How do you hold on to a surface that is part grease and part charge? The site on our target, a glycosyltransferase sequence from Streptococcus, set aromatic rings beside charged and polar side chains, spread over helices, strands and loops. Our binder was a nanobody.

The target sequence: MKVNILMSTYNGQQFLAEQIRSIQDQSYTDWTLFIRDDGSSDNTKEILKDFEHQDSRIHLIDSDKSDNLGVIKSFHKLVNHHRADYYFFSDQDDVWLPNKLELSLKEAQNYLADLPLMVYM

The starting nanobody: QVQLQESGGGLVQAGGSLRLSCAASGTDFIIISSGWYRQAPGKERELVASISNGGNTLYADSVKGRFTISRDNAKNTVYLQMNSLKPEDTAVYYCAVFVRFRGLPGPLKIYWGQGTQVTVSS

Predicted complex (target, then binder):
């Protein structure tokens, strides 16, 4: 199962690296991380460039300078060009436990298999 | 899971109008965001319009002022009203919905329609 992870960043230099490393340390490895920076003025962009260079699963995406609509536009553009089975949003400062993806995907497969609509098919 | 039913395409003369519909059916989901995309022959698929759960809309520059995206949350349906159609609007139009399942708080899924042909004759 292909997983795409979407993250927005803004002045996150203090916690961003730990967050990204927690994604890199996931037991489930078939993921791609797409990050949109919302115009950070601290060291956030430099941190992001270092991670993108070192891990081929991490991609910085161009930001539209529009406010909330820029995030939505980037999301739809991403979905159009980089299809996945599941999508996760990640905050820049909410560290993931090592098995978060593995357990979430197991739960998703079990949940979707039990939905009543599937019974009517 | 979620099934999408697209309708409203067809052949229309330049200057005419069409209304596309995309109805999502299934159990225990919420639509977070919806969009209409189009793909003309030999071209990449492009975003035409999107609408978020909060009602914020986006349009491609080529359709601003002519197309209107809307939704009916009670019916889980997204619409694209296409006015003042031009031959360059000819394409297969695809509905996409991004959903969260109520019993599944982590991952999200996207569903794509099969596509509906819109042909605008000059």
């Amino acid at each position: 199962m292909k997983v795409n992870i979407l993250m927005s960043t803004y002045n996150g230099q203090q916690f961003l690296a730990e967050q990204i490393r927690s994604i890199q340390d996931q037991s489930y490895t078939d993921w791609t991380l797409f990050i949109r920076d919302d115009g950070s003025s601290d060291n956030t962009k430099e941190i992001l460039k270092d991670f993108e260079h070192q891990d081929s699963r991490i991609h910085l995406i161009d930001s539209d300078k529009s406010d909330n609509l820029g995030v939505i536009k980037s999301f739809h553009k991403l979905v159009n060009h980089h299809r996945a089975d599941y999508y996760f949003f990640s905050d820049q400062d909410d560290v993931w436990l090592p098995n978060k993806l593995e357990l979430s995907l197991k739960e998703a497969q079990n949940y979707l298999a039990d939905l009543p609509l599937m019974v009517y098919m | 899971q979620v099934q999408l039913q697209e309708s409203g395409g067809g052949l229309v003369q330049a200057g005419g109008s069409l209304r596309l519909s995309c109805a999502a059916s299934g159990t225990d989901f919420i639509i977070i965001s919806s969009g209409w995309y189009r793909q003309a022959p030999g071209k990449e698929r492009e975003l035409v319009a999107s609408i978020s759960n909060g009602g914020n809309t986006l349009y491609a520059d080529s359709v601003k002022g002519r197309f209107t995206i809307s939704r009916d949350n009670a019916k889980n349906t997204v619409y694209l009203q296409m006015n003042s159609l031009k031959p360059e609007d000819t394409a297969v139009y695809y509905c996409a919905v991004f959903v969260r399942f109520r019993g599944l708080p982590g991952p999200l899924k996207i569903y794509w329609g099969q596509g509906t042909q819109v042909t605008v004759s000059s």

All the structures and binding effects I describe were model predictions, and experiments might tell a different story. Numbering runs sequentially along each chain, without an antibody scheme.

At the start, the nanobody's Ser33 and Tyr37 hydrogen-bonded to target His76, and its Arg45 to target Asn80, while its CDR3 loop lay across an aromatic-rich patch. At each step, a script made replacements in the parent sequence, meaning the best design so far. Throughout, the residues replaced are the nanobody's and the partners they touch are the target's.

## Step 1: Positions 58 and 106

We began with L58D+G106P. Leu58, in CDR2, rested against the target's Leu69 and Lys73, while Gly106, in CDR3, only grazed Tyr87 and Phe88. What the pair did, in the model, was reduce binding, so the parent sequence stayed.

Asp58 formed a salt bridge with Lys73, but it lost Leu69 and sat near the like charge of Asp67. Pro106 made little contact. Charge repulsion or a stiffened loop could have been responsible.

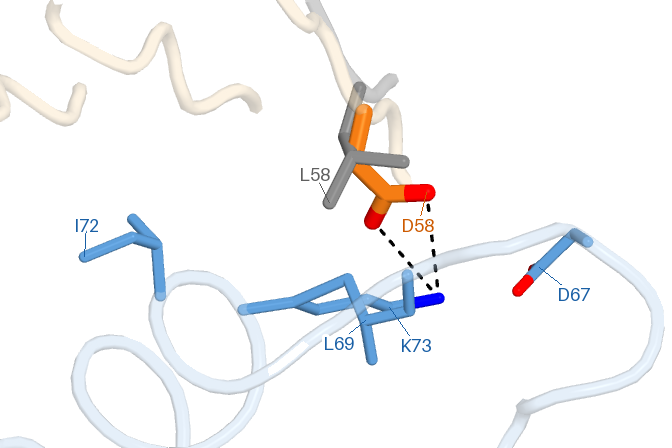
L58D near target Asp67, Leu69 and Lys73, with the old side chain gray, the new one orange and target residues blue. Only one of the repeated predictions is pictured each time, with dashes for its possible hydrogen bonds; the description keeps to bonds found in a majority of the models.

## Step 2: Along the target strand

Next came P107I+L108F+I110F, all in CDR3. Pro107 lay against the target's Tyr86 and Phe88, Leu108 against Tyr87 and Phe89, and Ile110 against Val79 and Tyr87. Under these replacements, predicted affinity went up, and the variant became the parent sequence.

Ile107 additionally reached Ser104. Both phenylalanines kept their predecessors' partners, and the backbone hydrogen bond from position 108 to Tyr87 survived. Larger nonpolar side chains plausibly filled this aromatic surface better, although the credit belonged to the trio.

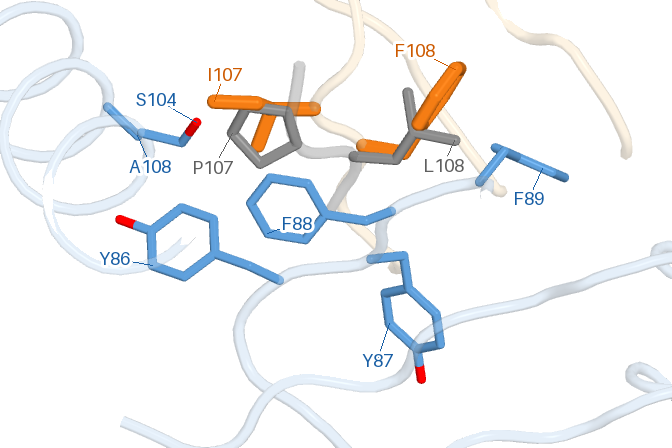
P107I and L108F beside target Tyr86, Tyr87, Phe88, Phe89 and Ser104.

## Step 3: A hydroxyl and a branch

F98Y+L104I altered CDR3 again. Phe98 touched the target's Tyr87 and Phe89, and Leu104 lay along the helix bearing Glu107, Ala108, Tyr111 and Leu112. The pair greatly weakened predicted binding and was dropped.

The model could not place this variant reliably, leaving no contacts to inspect. A hydroxyl may have been costly to bury among the rings, or isoleucine's branch may have fitted the helix poorly.

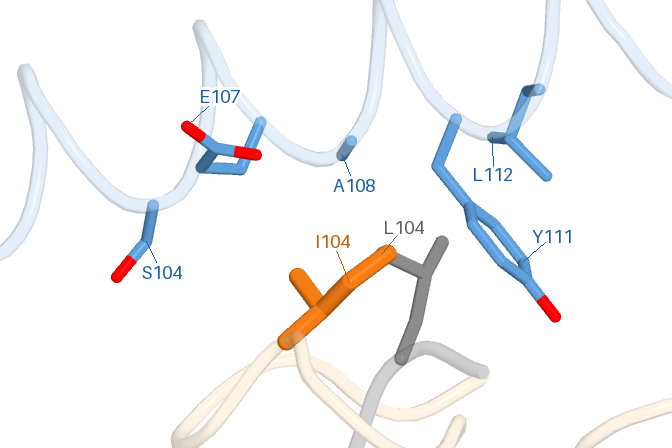
L104I beside target Glu107, Ala108, Tyr111 and Leu112.

## Step 4: Facing the helices

Now consider L58Q+G103S+L104Y. Leu58 by then only brushed the target's Leu69 and Lys73, Gly103 skimmed Glu107 and Tyr111, and Leu104 held its helical patch. The model flagged this variant as probably far looser than the parent sequence, which we kept.

Gln58 hydrogen-bonded to the Lys73 backbone, and Ser103 met Tyr111. However, Tyr104 lost Leu112, and the nanobody's Phe101 lost Leu115. Perhaps the bulkier ring displaced the loop. Notice that a new hydrogen bond did not guarantee a better prediction.

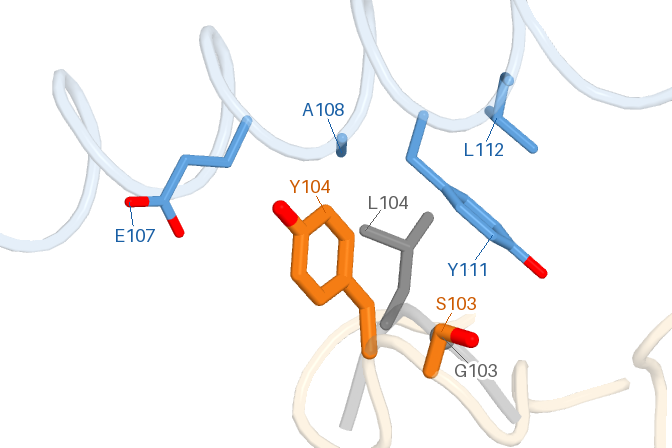
L104Y and G103S near target Glu107, Ala108, Tyr111 and Leu112.

## Step 5: Two glycines and a ring

In G26I+F98Y+G103F, CDR1's Gly26 had scarcely reached the target's Val119, Phe98 had contacted Tyr87 and Phe89, and Gly103 had skimmed Glu107 and Tyr111. With these replacements in place, modelled binding was much weaker, and we discarded them.

No dependable complex emerged. F98Y had now appeared in both this setback and step 3, which cast suspicion on it, but putting bulk in place of glycines could also have distorted the loops.

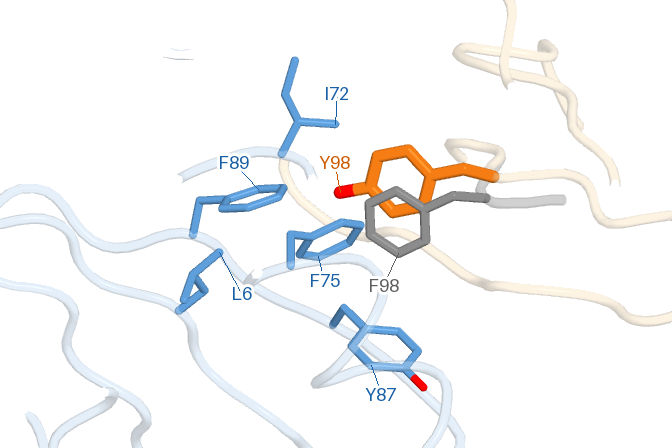
F98Y among target Ile72, Phe75, Tyr87 and Phe89.

## Step 6: Trading charge for grease

Then came D28I+R102I+I107F. Asp28, in CDR1, hydrogen-bonded to the target's Tyr111, which Arg102 touched lightly, and Ile107 sat against Tyr86, Phe88 and Ser104. Taken as a whole, this variant was predicted to bind far less tightly, so the parent sequence stood.

Its placement was too uncertain to explain the result. Evidently, adding hydrophobic side chains was no general recipe.

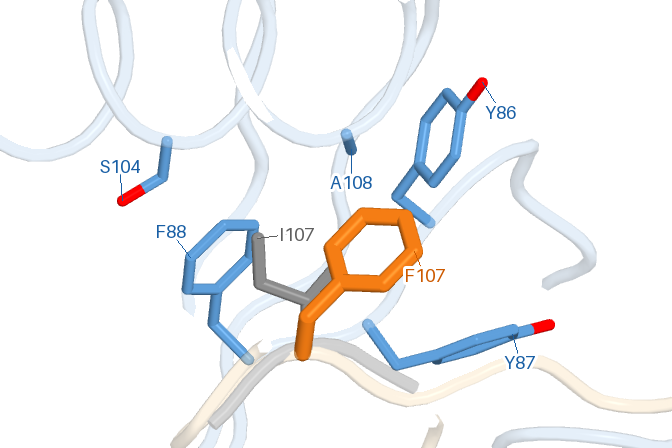
I107F beside target Tyr86, Phe88, Ser104 and Ala108.

## Step 7: Serine and arginine

G26S+F98R changed the glycine near the target's Val119 and the phenylalanine against Tyr87 and Phe89. What this did was sharply reduce computed binding, and neither replacement was kept.

The model found no convincing arrangement. My inference is that arginine's charge suited this nonpolar recess poorly, though Ser26 could have contributed.

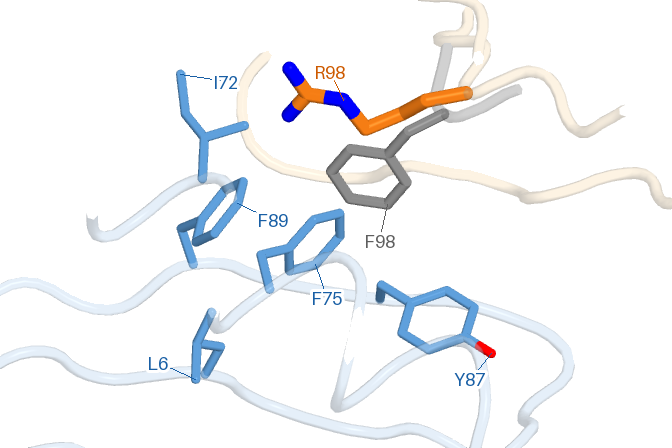
F98R among target Leu6, Phe75, Tyr87 and Phe89.

## Step 8: Valine and histidine

With F98V+R102H, we again replaced the ring against the target's Tyr87 and Phe89, along with the arginine at the edge of Tyr111. Under this pair, predicted affinity fell steeply, leaving the parent sequence in place.

There was no trustworthy structure to read. Valine preserved the nonpolar character but may have been too short, and the effect of His102 could not be separated out.

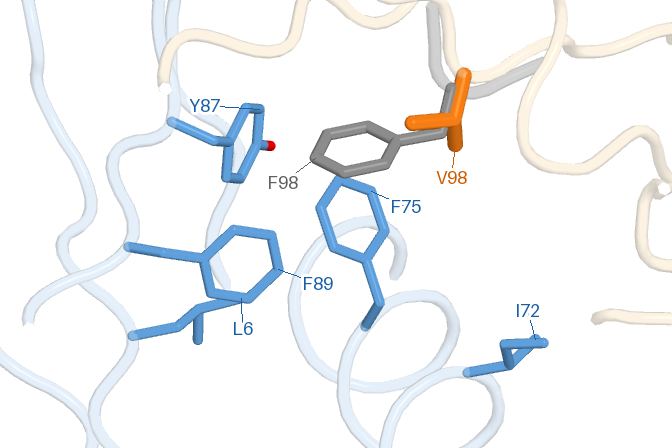
F98V among target Leu6, Phe75, Tyr87 and Phe89.

## Step 9: Across the CDRs

G26Y+N56Y+I107V touched every CDR. Gly26 hardly met the target's Val119, Asn56 had no lasting partner, and Ile107 contacted Tyr86, Phe88 and Ser104. The combination greatly weakened modelled binding and was set aside.

Neither tyrosine found a stable contact, and Val107 retained only Phe88. The nanobody's Asp28 and Phe101 gained some contacts, but its Ser50 lost His76, Phe101 lost Leu115 and Leu104 lost Tyr111. Shortening position 107 may have unsettled the loop.

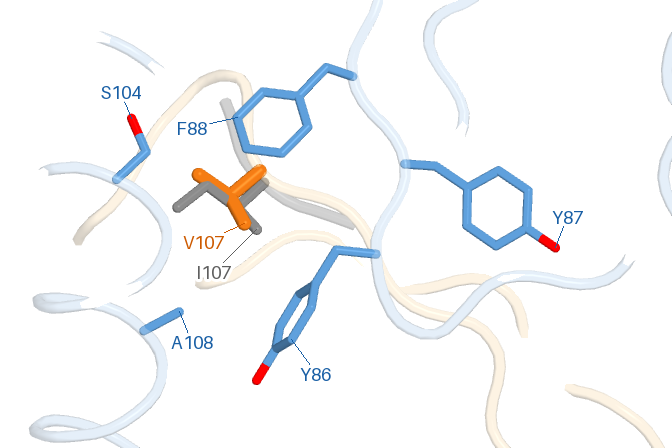
I107V beside target Tyr86, Phe88 and Ser104.

## Step 10: A charge reversal

Here we had N56A+K109E. Asn56 made no consistent contact, whereas CDR3's Lys109 hydrogen-bonded to the backbone of the target's Asp85 and leaned on Tyr86 and Leu112. The prediction flagged this pair as probably much looser, and we moved on without it.

The variant could not be positioned with confidence. Glutamate cannot donate lysine's side-chain hydrogen bond and would bring negative charge toward Asp85, making it the likelier cause.

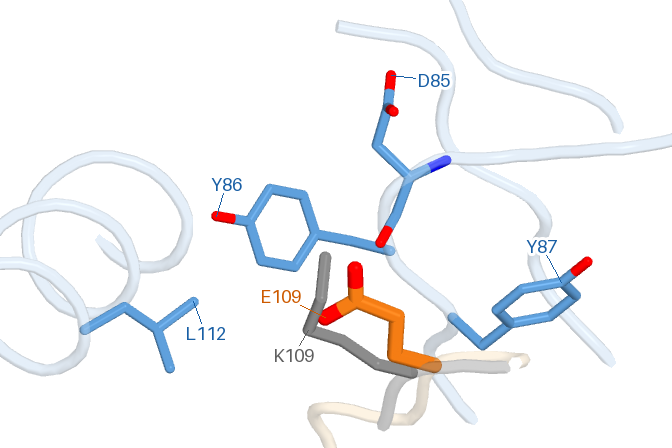
K109E near target Asp85, Tyr86 and Leu112, with the variant laid onto the earlier design's pose.

## Step 11: Rings along the strand

Next was R102K+I107F+F108Y. Arg102 brushed the target's Tyr111, Ile107 met Tyr86, Phe88 and Ser104, and Phe108 lay against Tyr87 and Phe89. With these replacements, predicted binding was far weaker than for the parent sequence, which remained.

Lys102 stayed peripheral, Tyr108 kept the backbone bond and both partners, and Phe107 even added Leu105 and Ala108. The nanobody's Lys109 did lose Tyr86, but the contacts hardly explained so large a drop. Crowding or a buried hydroxyl were possibilities.

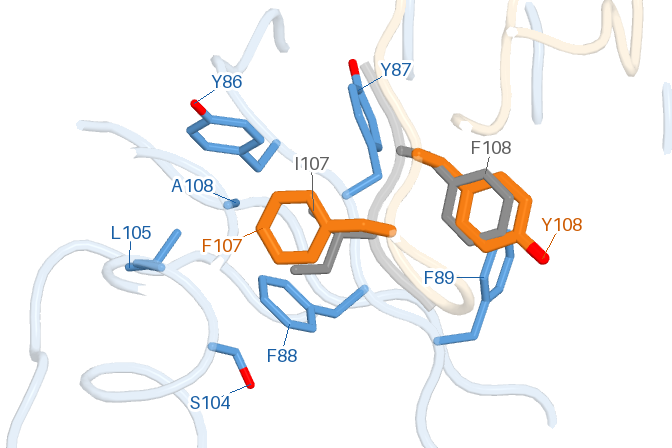
I107F and F108Y beside target Tyr86, Tyr87, Phe88, Phe89, Leu105 and Ala108.

## Step 12: Positions 58 and 101

L58D+F101Y replaced the leucine grazing the target's Leu69 and Lys73, and the CDR3 ring resting on Tyr111, Leu112 and Leu115. Judging by the model, this variant bound more tightly, and it became the parent sequence.

Asp58 settled against Lys73, a reasonable neighbor for an acid, and Tyr101 kept the old ring's partners. The nanobody's Phe98 traded Phe89 for His76 and Val79. Remember that L58D had also been in step 1, so its companion or the surrounding sequence apparently mattered.

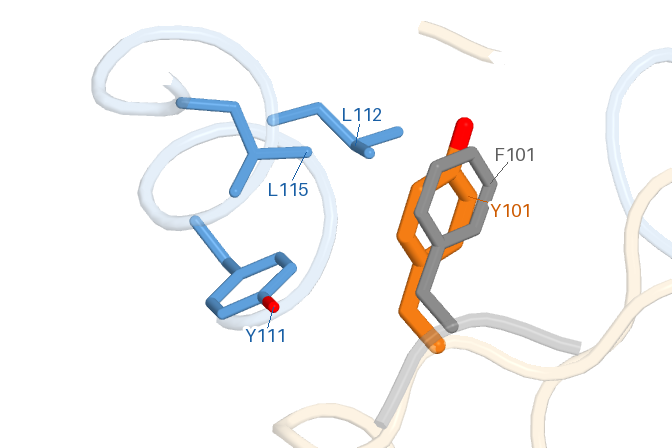
F101Y against target Tyr111, Leu112 and Leu115.

## Step 13: Aliphatic side chains

Then came D58L+F98L+F110I. Asp58 touched the target's Lys73, Phe98 touched Phe75, His76, Val79 and Tyr87, and Phe110 shared the last three of those partners. What this set did was markedly reduce predicted binding, so it was rejected.

Leu58 reached Ile72 as well as Lys73, Leu98 kept only Phe75, and Ile110 exchanged His76 for Phe75. The nanobody's Ser33 lost its hydrogen bond to His76, and Tyr37 lost its bond to that residue's backbone. Removing both rings together may have undermined the fit around the histidine.

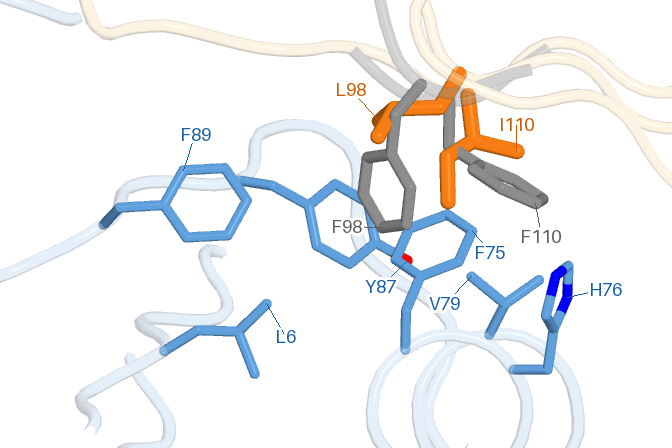
F98L and F110I near target Phe75, His76, Val79 and Tyr87.

## Step 14: Positions 28, 98 and 103

In D28G+F98L+G103A, Asp28 and Gly103 had both been only lightly touching the target's Tyr111, and Phe98 had contacted Phe75, His76, Val79 and Tyr87. Under these replacements, computed affinity rose, giving a new parent sequence.

Gly28 remained marginal, Ala103 rested on Tyr111, and Leu98 lay against Phe75 and Phe89. The nanobody's Phe110 gained Phe75 and Ser33 drew against His76, although Leu104 lost Leu112. Unlike step 13, this variant retained Phe110 and Asp58, so leucine may have needed that support, particularly the neighboring ring.

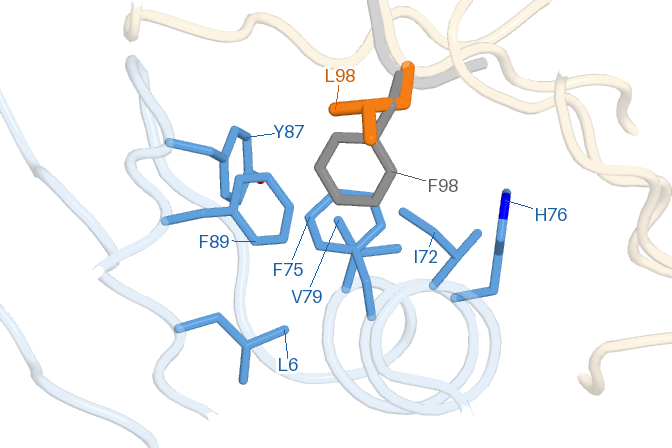
F98L among target Phe75, His76, Val79, Tyr87 and Phe89.

## Step 15: Positions 50, 104 and 108

S50D+L104Y+F108L changed CDR2's Ser50, which touched the target's His76, along with Leu104, against Glu107, Ala108 and Tyr111, and Phe108, against Tyr87 and Phe89. The set severely weakened predicted binding and was not retained.

No reliable binding geometry came back. Tyr104 was again a suspect, as in step 4, but the new charge or the smaller side chain at 108 could also have mattered.

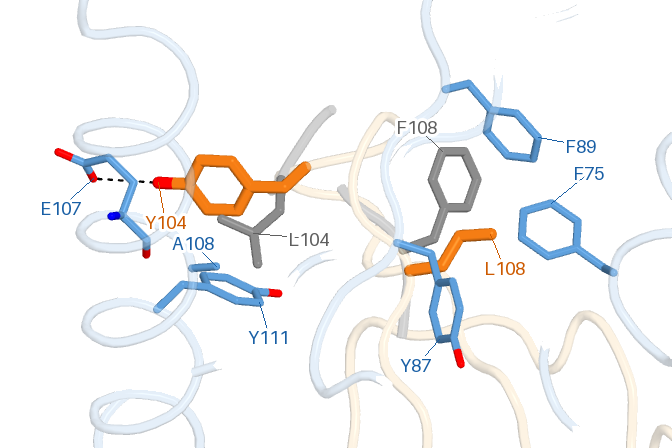
F108L and L104Y with target Tyr87, Phe89, Glu107, Ala108 and Tyr111.

## Step 16: Polar groups

Now take S34Y+I107D+F110Y. CDR1's Ser34 grazed the target's His76, Ile107 contacted Tyr86, Phe88, Ser104 and Ala108, and Phe110 spanned Phe75, His76, Val79 and Tyr87. The model flagged the variant as probably far looser, and the parent sequence held.

The complex was unresolved. Burying aspartate in a largely nonpolar site seemed especially costly, though either tyrosine might have added strain.

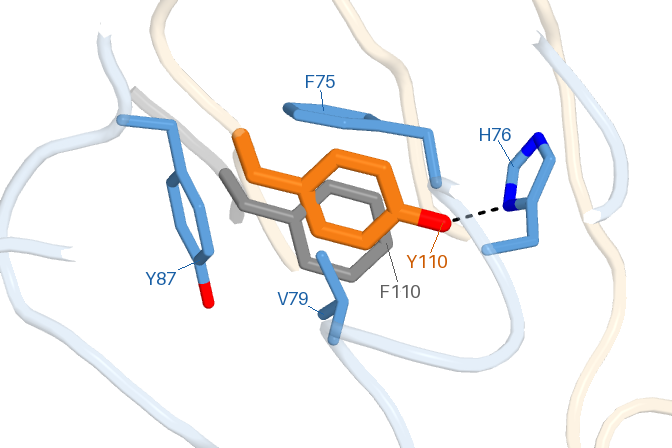
F110Y near target Phe75, His76, Val79 and Tyr87.

## Step 17: Glutamine and proline

G26Q+D58P replaced Gly26, just within reach of the target's Met118, and Asp58, now salt-bridged to Lys73. With this pair in place, predicted binding was much weaker, and it was not adopted.

Gln26 found no regular partner. Pro58 still touched Lys73 but could not pair with its charge, and the nanobody's Arg45 lost its side-chain hydrogen bond to Asn80. Losing the salt bridge and constraining the backbone may both have hurt.

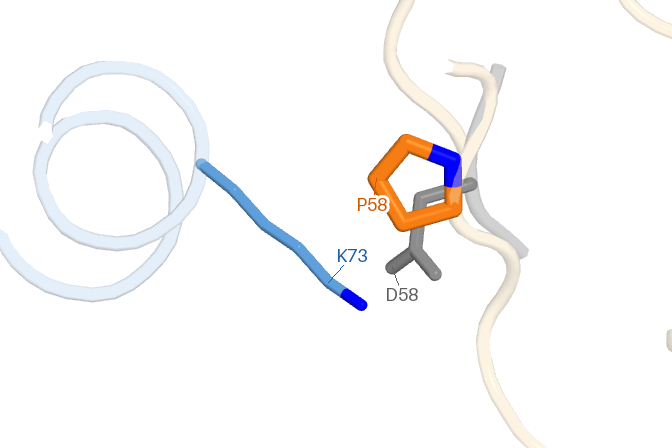
D58P beside target Lys73.

## What the target asked for

The best design was the one from step 14, carrying D28G+L58D+F98L+F101Y+G103A+P107I+L108F+I110F. It was predicted to bind far better than the starting nanobody, with a confidently modelled interface.

Its sequence: QVQLQESGGGLVQAGGSLRLSCAASGTGFIIISSGWYRQAPGKERELVASISNGGNTDYADSVKGRFTISRDNAKNTVYLQMNSLKPEDTAVYYCAVLVRYRALPGIFKFYWGQGTQVTVSS

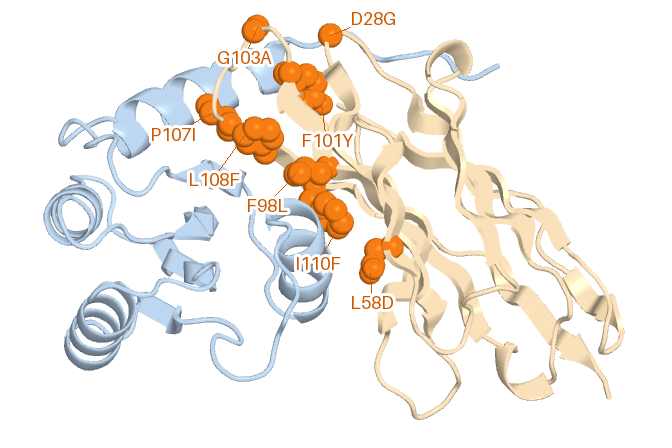
The whole final complex, with the target pale blue, the binder pale orange and side chains differing from the start as orange spheres.

The predictions favored a closely fitted, mostly nonpolar CDR3. The nanobody's Leu98, Phe108 and Phe110 covered the target patch formed by Phe75, Val79, Tyr87 and Phe89, with a backbone hydrogen bond from 108 to Tyr87. Medium-sized Ile107 suited target Tyr86 and Phe88, while aromatic Tyr101, small Ala103 and aliphatic Leu104 gathered around target Tyr111.

They also favored polar groups with specific partners: the nanobody's Ser33 and Tyr37 with target His76, Arg45 with Asn80, acidic Asp58 with Lys73, and Lys109 with the Asp85 backbone.

Because replacements always came in groups, the warnings apply to combinations. The predictions disfavored variants with charge at binder positions 98 or 107, added hydroxyls at 98, 108 or 110, rings at 104 or 107, valine at 98 or 107, an acid at 109, or any tested replacement of Gly26. Above all, they favored matching each side chain's size and polarity to its site over simply adding contacts.